The binder covers a broad surface of the flagellar assembly factor FliW from Cohnella, made up of strands, short helices and loops, where exposed aromatic and aliphatic side chains lie among charged ones. All structures and outcomes here are computed: a prediction of the interface, not an assay, decides how each design fares.

Target sequence: MLNGFNDRVFHFKGSVLGFDQFDDFKFFAAEENPSFGYLESVEDPSVGFVAVSPFHFFSGYQFEIEEKVKDELKLVKPEEVLVLSIIHVKNPFTESTVNLMAPLIINVTNNQGRQMILTQPSMYGTKEKLLVPSSKEGGEDAC

The starting binder is a 63-residue miniprotein with a short strand, a long loop and two helices: NMRIRNPKSKAKNKPYQPIPSRSEQISIAKTILRLLKRGKRGKSGKFYVIDFSIKEVEKFLSQ

The two are predicted to dock like this:
């Protein structure tokens, strides 16, 4: 799935939260599980993060890209969009999270991207659990 | 606005499991570990976040 984007450099122009001094990231997918990948800063290869297609865990995940972002990335149609969500590894690992509120949006026709903060009414948070739900799925986090 | 949703809404839709099995959790952990190690591959310097993450994933896998 994501293997088709191996070795691409995506241009985020400082839009990745917490990484505003880094413009460009080189991508590679996990061969055995290509819904996962890694983004490594071109400017400083010691900087990088793990990402996943959010559709791997949340098949109903959806959102709208506002006109400003469409124009910025020169998006014409939805099929041009690659979506990645940053994974934050925690102690213990079972508490690790995925940021569904601020996906990385990439136009695969020109490799331009940005991190976009979702502003529509959404049930998704920045710290959704990657693995084991609590006995409650606090799913009632609904509150 | 442009609507973005699961591109696999067609016939190839694979069920998303809301709660991964133990086997799937191990597979995910191994995937993440391999990506982190590849990202660190042969580099020196300050990898505090990457090193923390590797340690936590390895701890999980050792159970």

Each design is built on the best one so far, the template, and compared with it. Replacements are always in the binder, and residues written like Phe55 belong to the target unless marked as the binder's.

We begin with isoleucine 19 to leucine, in the long loop against Pro133, and glutamate 56 to alanine, in the second helix against Asn91. Predicted affinity, set against the template, comes out even. The leucine shifts to Val132 and the alanine still meets Asn91, suggesting that the glutamate's charge contributes little.

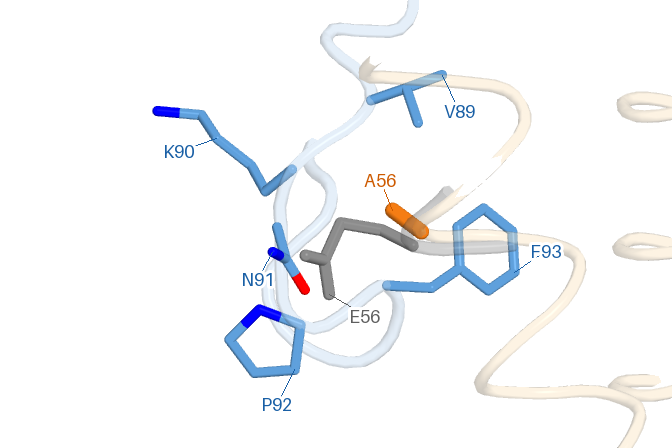
Glutamate 56 to alanine near Asn91 and Phe93, with the old side chain in gray, the new one in orange and target residues in blue. Here and below, any dashes link polar atoms that lie close in one sampled model; the text follows the consensus of the predictions, so the two can differ.

Now take asparagine 6 to histidine, glutamate 56 to arginine and phenylalanine 60 to valine. The asparagine rests on Phe55 and hydrogen-bonds to the Ser59 backbone, the glutamate meets Asn91, and the phenylalanine covers Phe93 and Thr94. After these replacements, the binder is predicted to hold on far more loosely. It cannot be placed reliably, so lost aromatic packing is only one possible cause.

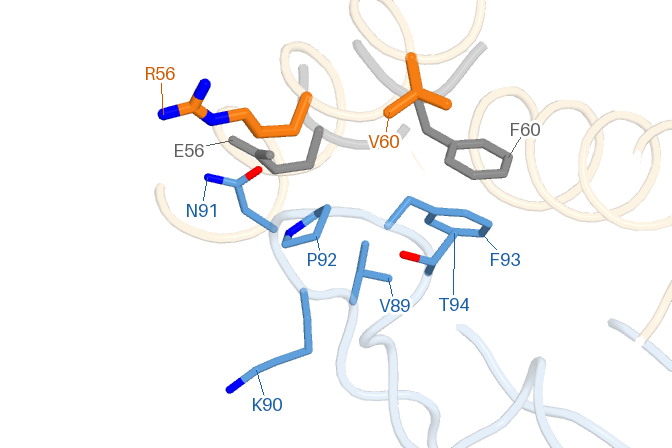
Glutamate 56 to arginine and phenylalanine 60 to valine, near Asn91, Phe93 and Thr94.

Arginine 5 to lysine alters a residue that grazes Phe55, Tyr61 and Gln62. With it come arginine 38 to leucine, against Phe28, and valine 57 to phenylalanine, against Phe93. The result is a far looser predicted binder, with no dependable placement. A ring at 57 might crowd Phe93, but the effects cannot be separated.

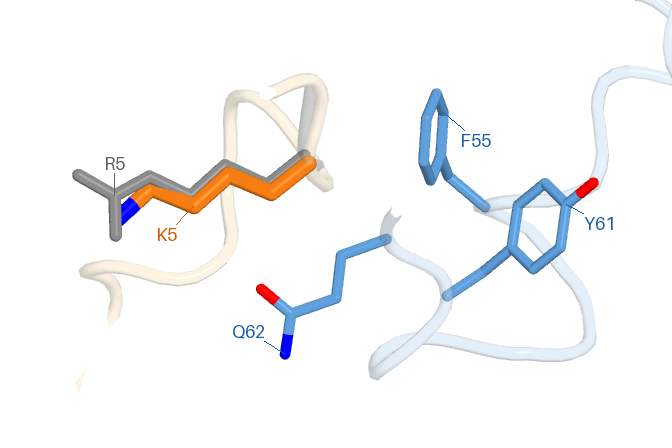
Arginine 5 to lysine, near Phe55, Tyr61 and Gln62.

The next design combines proline 20 to isoleucine, alanine 29 to leucine and isoleucine 32 to glutamine. The proline touches Leu131, the alanine Phe93, and the isoleucine Val50, Ile87 and Phe93. Following these replacements, predicted binding is greatly reduced, and the arrangement of the complex is uncertain. Burying a polar amide among hydrophobic side chains is a plausible cost.

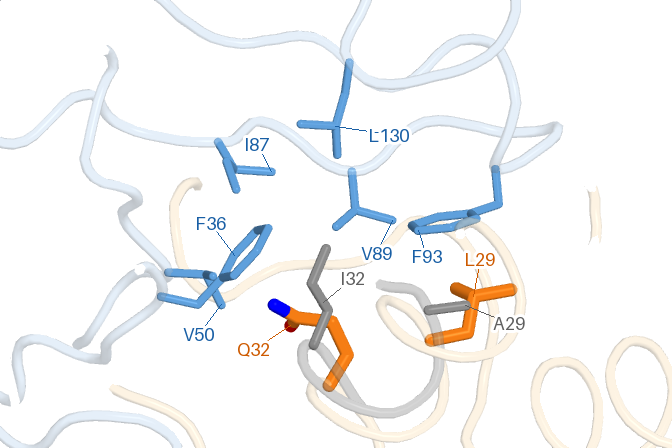
Isoleucine 32 to glutamine and alanine 29 to leucine near Val50, Ile87 and Phe93, with the variant laid onto the earlier design's pose.

Consider glycine 39 to alanine, in the first helix and hardly touching Tyr38, with glutamate 56 to serine, against Asn91. Predicted affinity comes out ahead, and this design becomes the template. The alanine packs on Tyr38, while the serine keeps Asn91 and hydrogen-bonds to the backbone of Lys90 and Phe93. Either may help: alanine favors helices, and a short hydroxyl can satisfy a loop's backbone at close range.

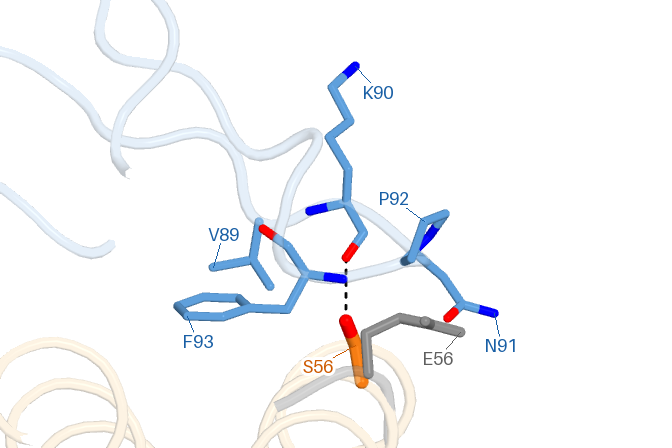
Glutamate 56 to serine, beside Lys90, Asn91 and Phe93.

Leucine 35 to proline changes a residue lying on Phe28, Ala30, Phe36 and Gly37. It is joined by arginine 38 to isoleucine, against Phe28, and phenylalanine 47 to isoleucine, against Ser46. The binder is expected to hold on far more loosely than the template, and no reliable complex emerges. Proline lacks a backbone hydrogen-bond donor and may disrupt the helix.

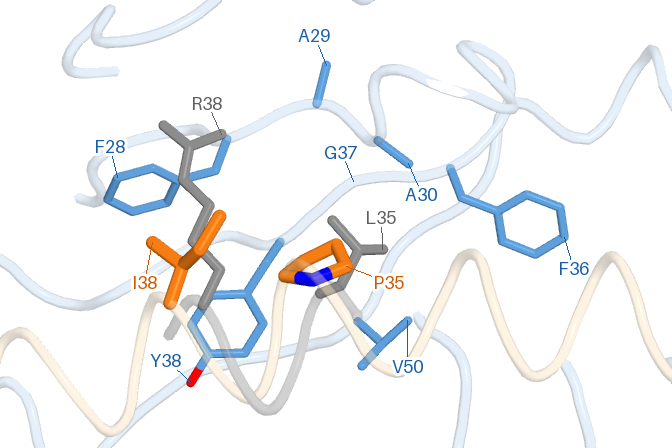
Leucine 35 to proline and arginine 38 to isoleucine, near Phe28, Ala30 and Phe36.

Next come asparagine 6 to tyrosine, at Phe55 and Ser59, and leucine 35 to glycine, on the patch around Phe28 and Phe36. This is a far looser binder in the prediction. The tyrosine keeps Phe55 but loses the Ser59 hydrogen bond, and the glycine only skims the patch, probably leaving a hydrophobic gap.

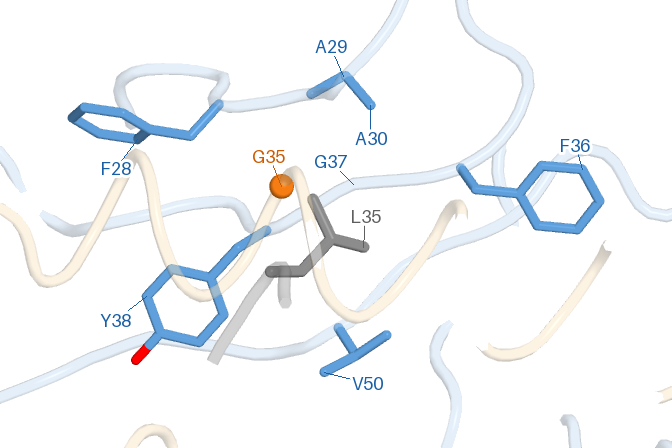
Leucine 35 to glycine, near Phe28, Ala30, Phe36 and Gly37.

We turn to arginine 5 to glutamine, proline 18 to leucine and proline 20 to leucine. The arginine grazes Phe55, Tyr61 and Gln62, the first proline has no steady partner, and the second only brushes Leu131. Predicted binding is enhanced, and all three pass into the new template. The glutamine remains peripheral. Both leucines pack on Phe57, the one at 20 also on Leu131, and their backbones hydrogen-bond to the target's, 18 with Phe57 and 20 with Val132 and Ser134. The likely lesson is that replacing proline supplies an amide hydrogen as well as a new side chain.

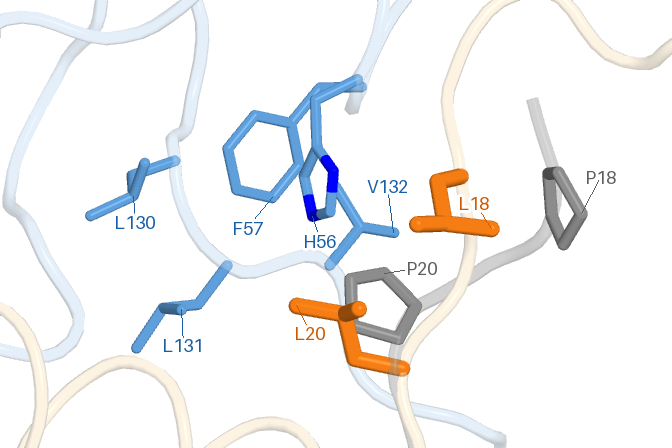
Proline 18 to leucine and proline 20 to leucine, near Phe57, Leu131 and Val132.

Methionine 2 to tryptophan alters a strand residue that pairs with Ile65 and lies against Lys70 and Leu75 through Pro78. It comes with asparagine 13 to proline, which replaces a residue without steady contacts, and proline 15 to lysine, just beside Ser59. Computed affinity comes out behind. The tryptophan keeps the same partners, the new proline meets Gln62, and the lysine reaches Met123, Tyr124 and Glu128. However, the binder's Asn1 loses its bond to Glu67 and its Ile4 leaves Pro78, so the bulky ring may displace the strand.

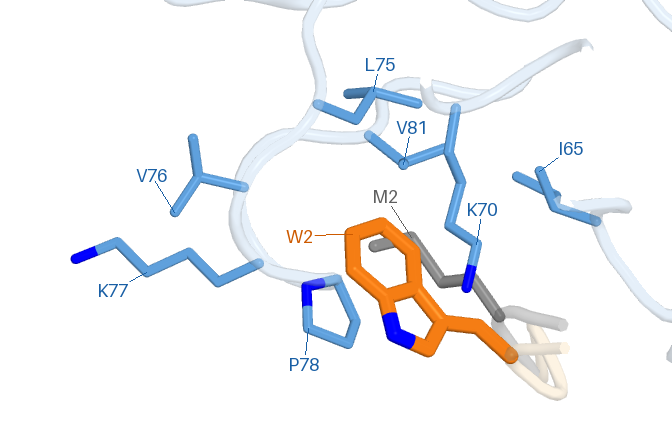
Methionine 2 to tryptophan, near Ile65, Lys70, Leu75 and Pro78.

Now take glutamine 17 to tyrosine, alanine 29 to tryptophan and serine 56 to asparagine. The glutamine touches Phe58 and Val132 and bonds to the Lys129 backbone, the alanine meets Phe93, and the serine bonds to Lys90 and Phe93. The modelled binder holds on far more loosely. The tryptophan reaches Ser96, Leu130 and Leu131 as well, but the hydrogen bonds at 17 and 56 disappear. Added bulk apparently does not make up for them.

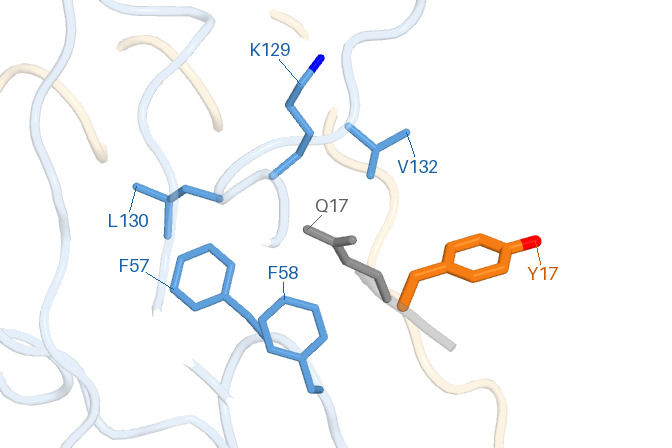
Glutamine 17 to tyrosine, near Phe58, Lys129 and Val132.

Another design joins glutamine 17 to serine, at Phe58, Lys129 and Val132, with leucine 35 to isoleucine, on the Phe28 patch, and phenylalanine 47 to glutamate, against Ser46. It is predicted to be a looser binder. The isoleucine keeps the patch and adds Tyr38, but the glutamate finds no steady partner. The serine seems too short to reach Lys129, and the binder's neighboring Tyr16 also loses contacts.

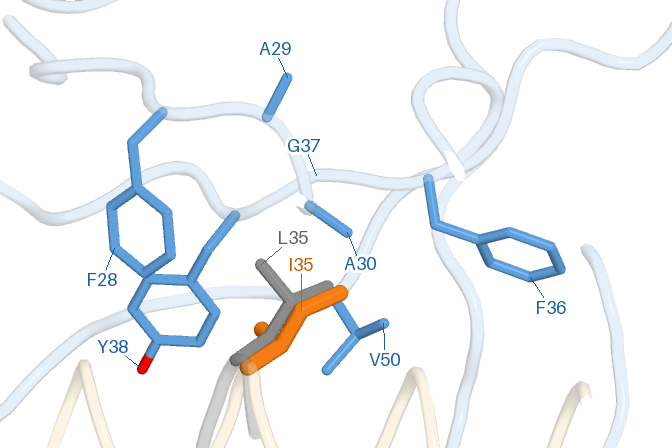
Leucine 35 to isoleucine, near Phe28, Phe36 and Tyr38.

Glutamine 25 to methionine, at the fringe of Leu131 and Pro133, accompanies arginine 34 to isoleucine, at a salt bridge with Glu32, and alanine 39 to isoleucine, against Tyr38. Following these replacements, predicted binding is reduced. The methionine packs on both neighbors and position 39 keeps Tyr38, but the salt bridge goes, as do contacts from the binder's Tyr16 to Tyr124 and Glu128. The contacts do not single out a cause.

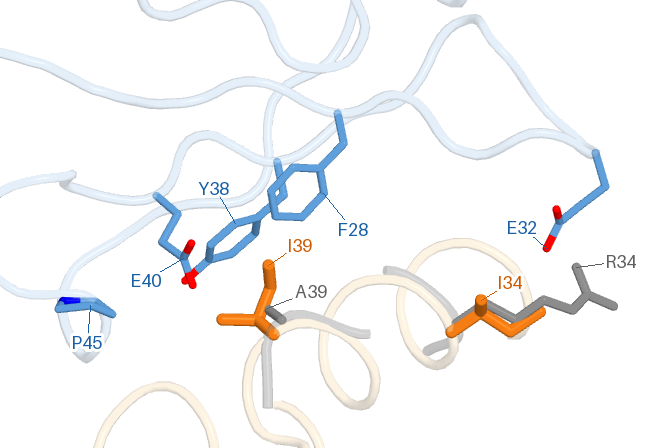
Alanine 39 to isoleucine and arginine 34 to isoleucine, near Tyr38 and Glu32.

Consider proline 15 to lysine, beside Ser59, with isoleucine 19 to leucine, now against Ser134. Predicted affinity comes out even, and the template stays. The lysine meets Met123 and the leucine adds Val132. The binder's Lys14 gains contacts while its Tyr16 loses some, so the loop seems to trade one grip for another.

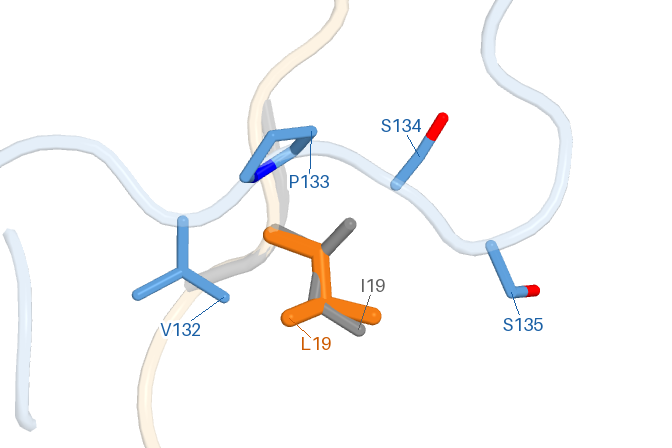
Isoleucine 19 to leucine, near Val132 and Ser134.

Next are asparagine 6 to aspartate, at Phe55 and Ser59; isoleucine 28 to glycine, against Phe36, Phe57 and Leu131; and arginine 38 to leucine, against Phe28. The binder is expected to hold on far more loosely. The leucine keeps Phe28, but the aspartate loses the Ser59 bond and the glycine gives up nearly all its packing. Both losses could matter.

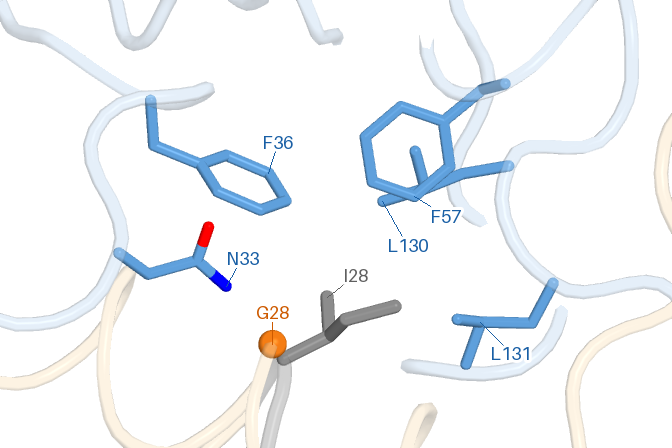
Isoleucine 28 to glycine, near Phe36, Phe57 and Leu131.

We then evaluate isoleucine 19 to glutamate, against Ser134; arginine 34 to histidine, at the Glu32 salt bridge; and phenylalanine 52 to tyrosine, against Lys90 and Asn91. The result is predicted to be about as tight a binder as the template, which is retained. The glutamate keeps Ser134, the tyrosine keeps only Asn91, and the histidine scarcely reaches Glu32. The salt bridge therefore looks dispensable.

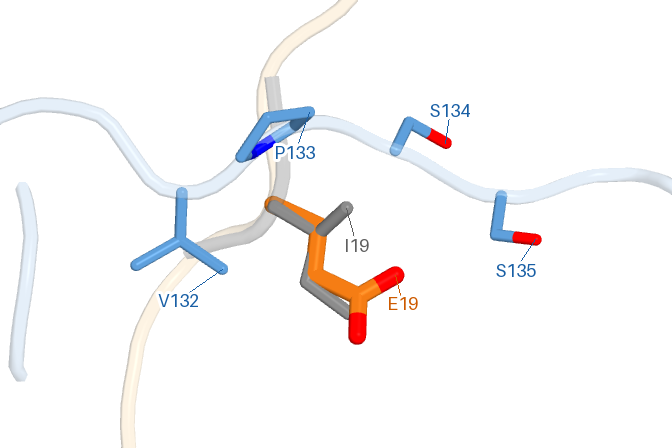
Isoleucine 19 to glutamate, near Val132, Pro133 and Ser134.

Asparagine 1 to valine and asparagine 6 to isoleucine replace side chains that hydrogen-bond to Glu64 and the Ser59 backbone, respectively. Computed binding is reduced. The new residues still pack on Glu64 and Phe55, but hydrocarbon side chains cannot make those bonds, which may explain the decline.

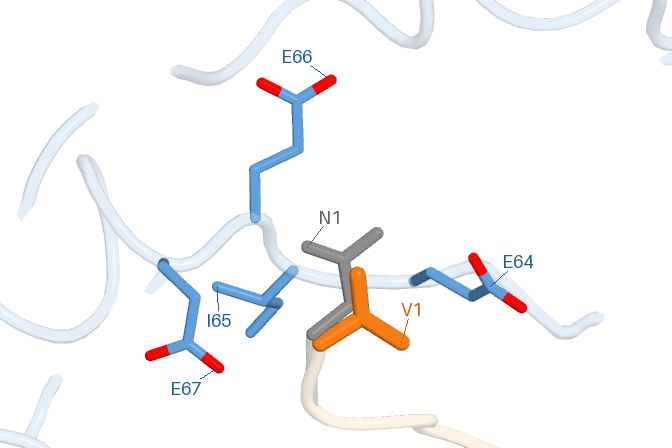
Asparagine 1 to valine, near Glu64 and Glu67.

Methionine 2 to tryptophan, between Lys70 and Pro78, returns with asparagine 13 to proline, away from the interface, while position 15 is left alone. Predicted affinity comes out behind. The tryptophan keeps its partners and the proline only grazes Gln62, while the binder's strand again loosens at Glu67 and Pro78. The earlier decline thus did not require the lysine, though tryptophan and proline remain unseparated.

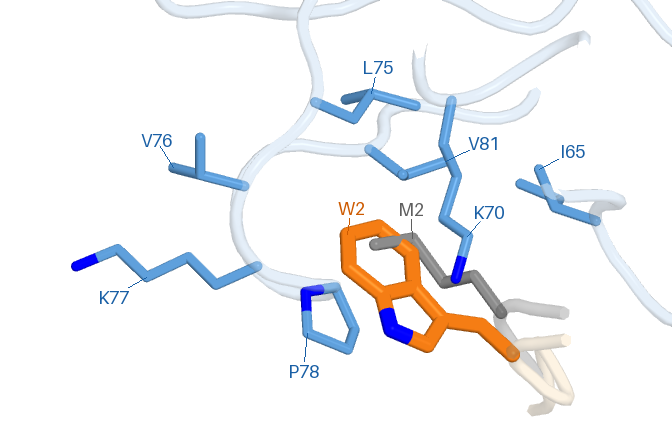
Methionine 2 to tryptophan, beside Lys70, Val76 and Pro78.

The best design overall carries arginine 5 to glutamine, proline 18 to leucine, proline 20 to leucine, glycine 39 to alanine and glutamate 56 to serine. Its interface is modelled with confidence, and it is predicted to bind far more tightly than the starting binder.

Final sequence: NMRIQNPKSKAKNKPYQLILSRSEQISIAKTILRLLKRAKRGKSGKFYVIDFSIKSVEKFLSQ

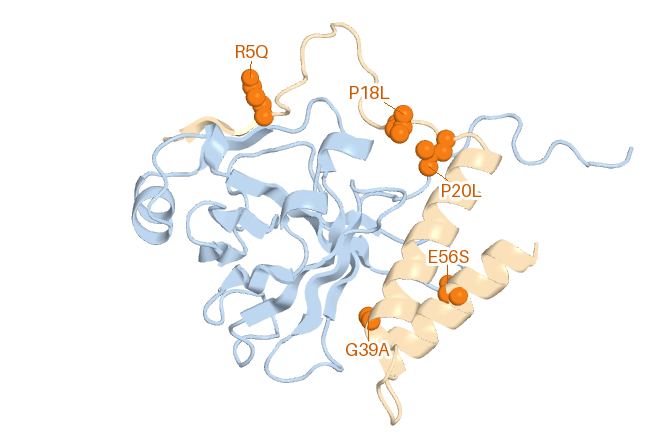
The whole final complex, with the target in pale blue, the binder in pale orange and side chains that differ from the start as orange spheres.

What does FliW want from a binder? Since replacements always came in groups, preferences at single positions are inferences. The predictions favor a strand paired with Phe63 and Ile65, carrying methionine at 2 and isoleucine at 4. In the loop, they favor leucines at 18 and 20, which cover Phe57 and offer their backbones for hydrogen bonding. The helices should present aliphatic side chains at 28, 32 and 35 to the surface around Phe28, Phe36, Val50 and Phe93, with alanine at 29 and 39, valine at 57 and phenylalanine at 60.

The favored polar side chains are those that reach the target's backbone: asparagine at 6, glutamine at 17 and serine at 56. Positions 19, 34 and 52 appear more tolerant. The predictions argue against prolines at 18 and 20, glycine or proline in the first helix's hydrophobic face, a polar residue at 32, and large rings at 2, 29 or 57.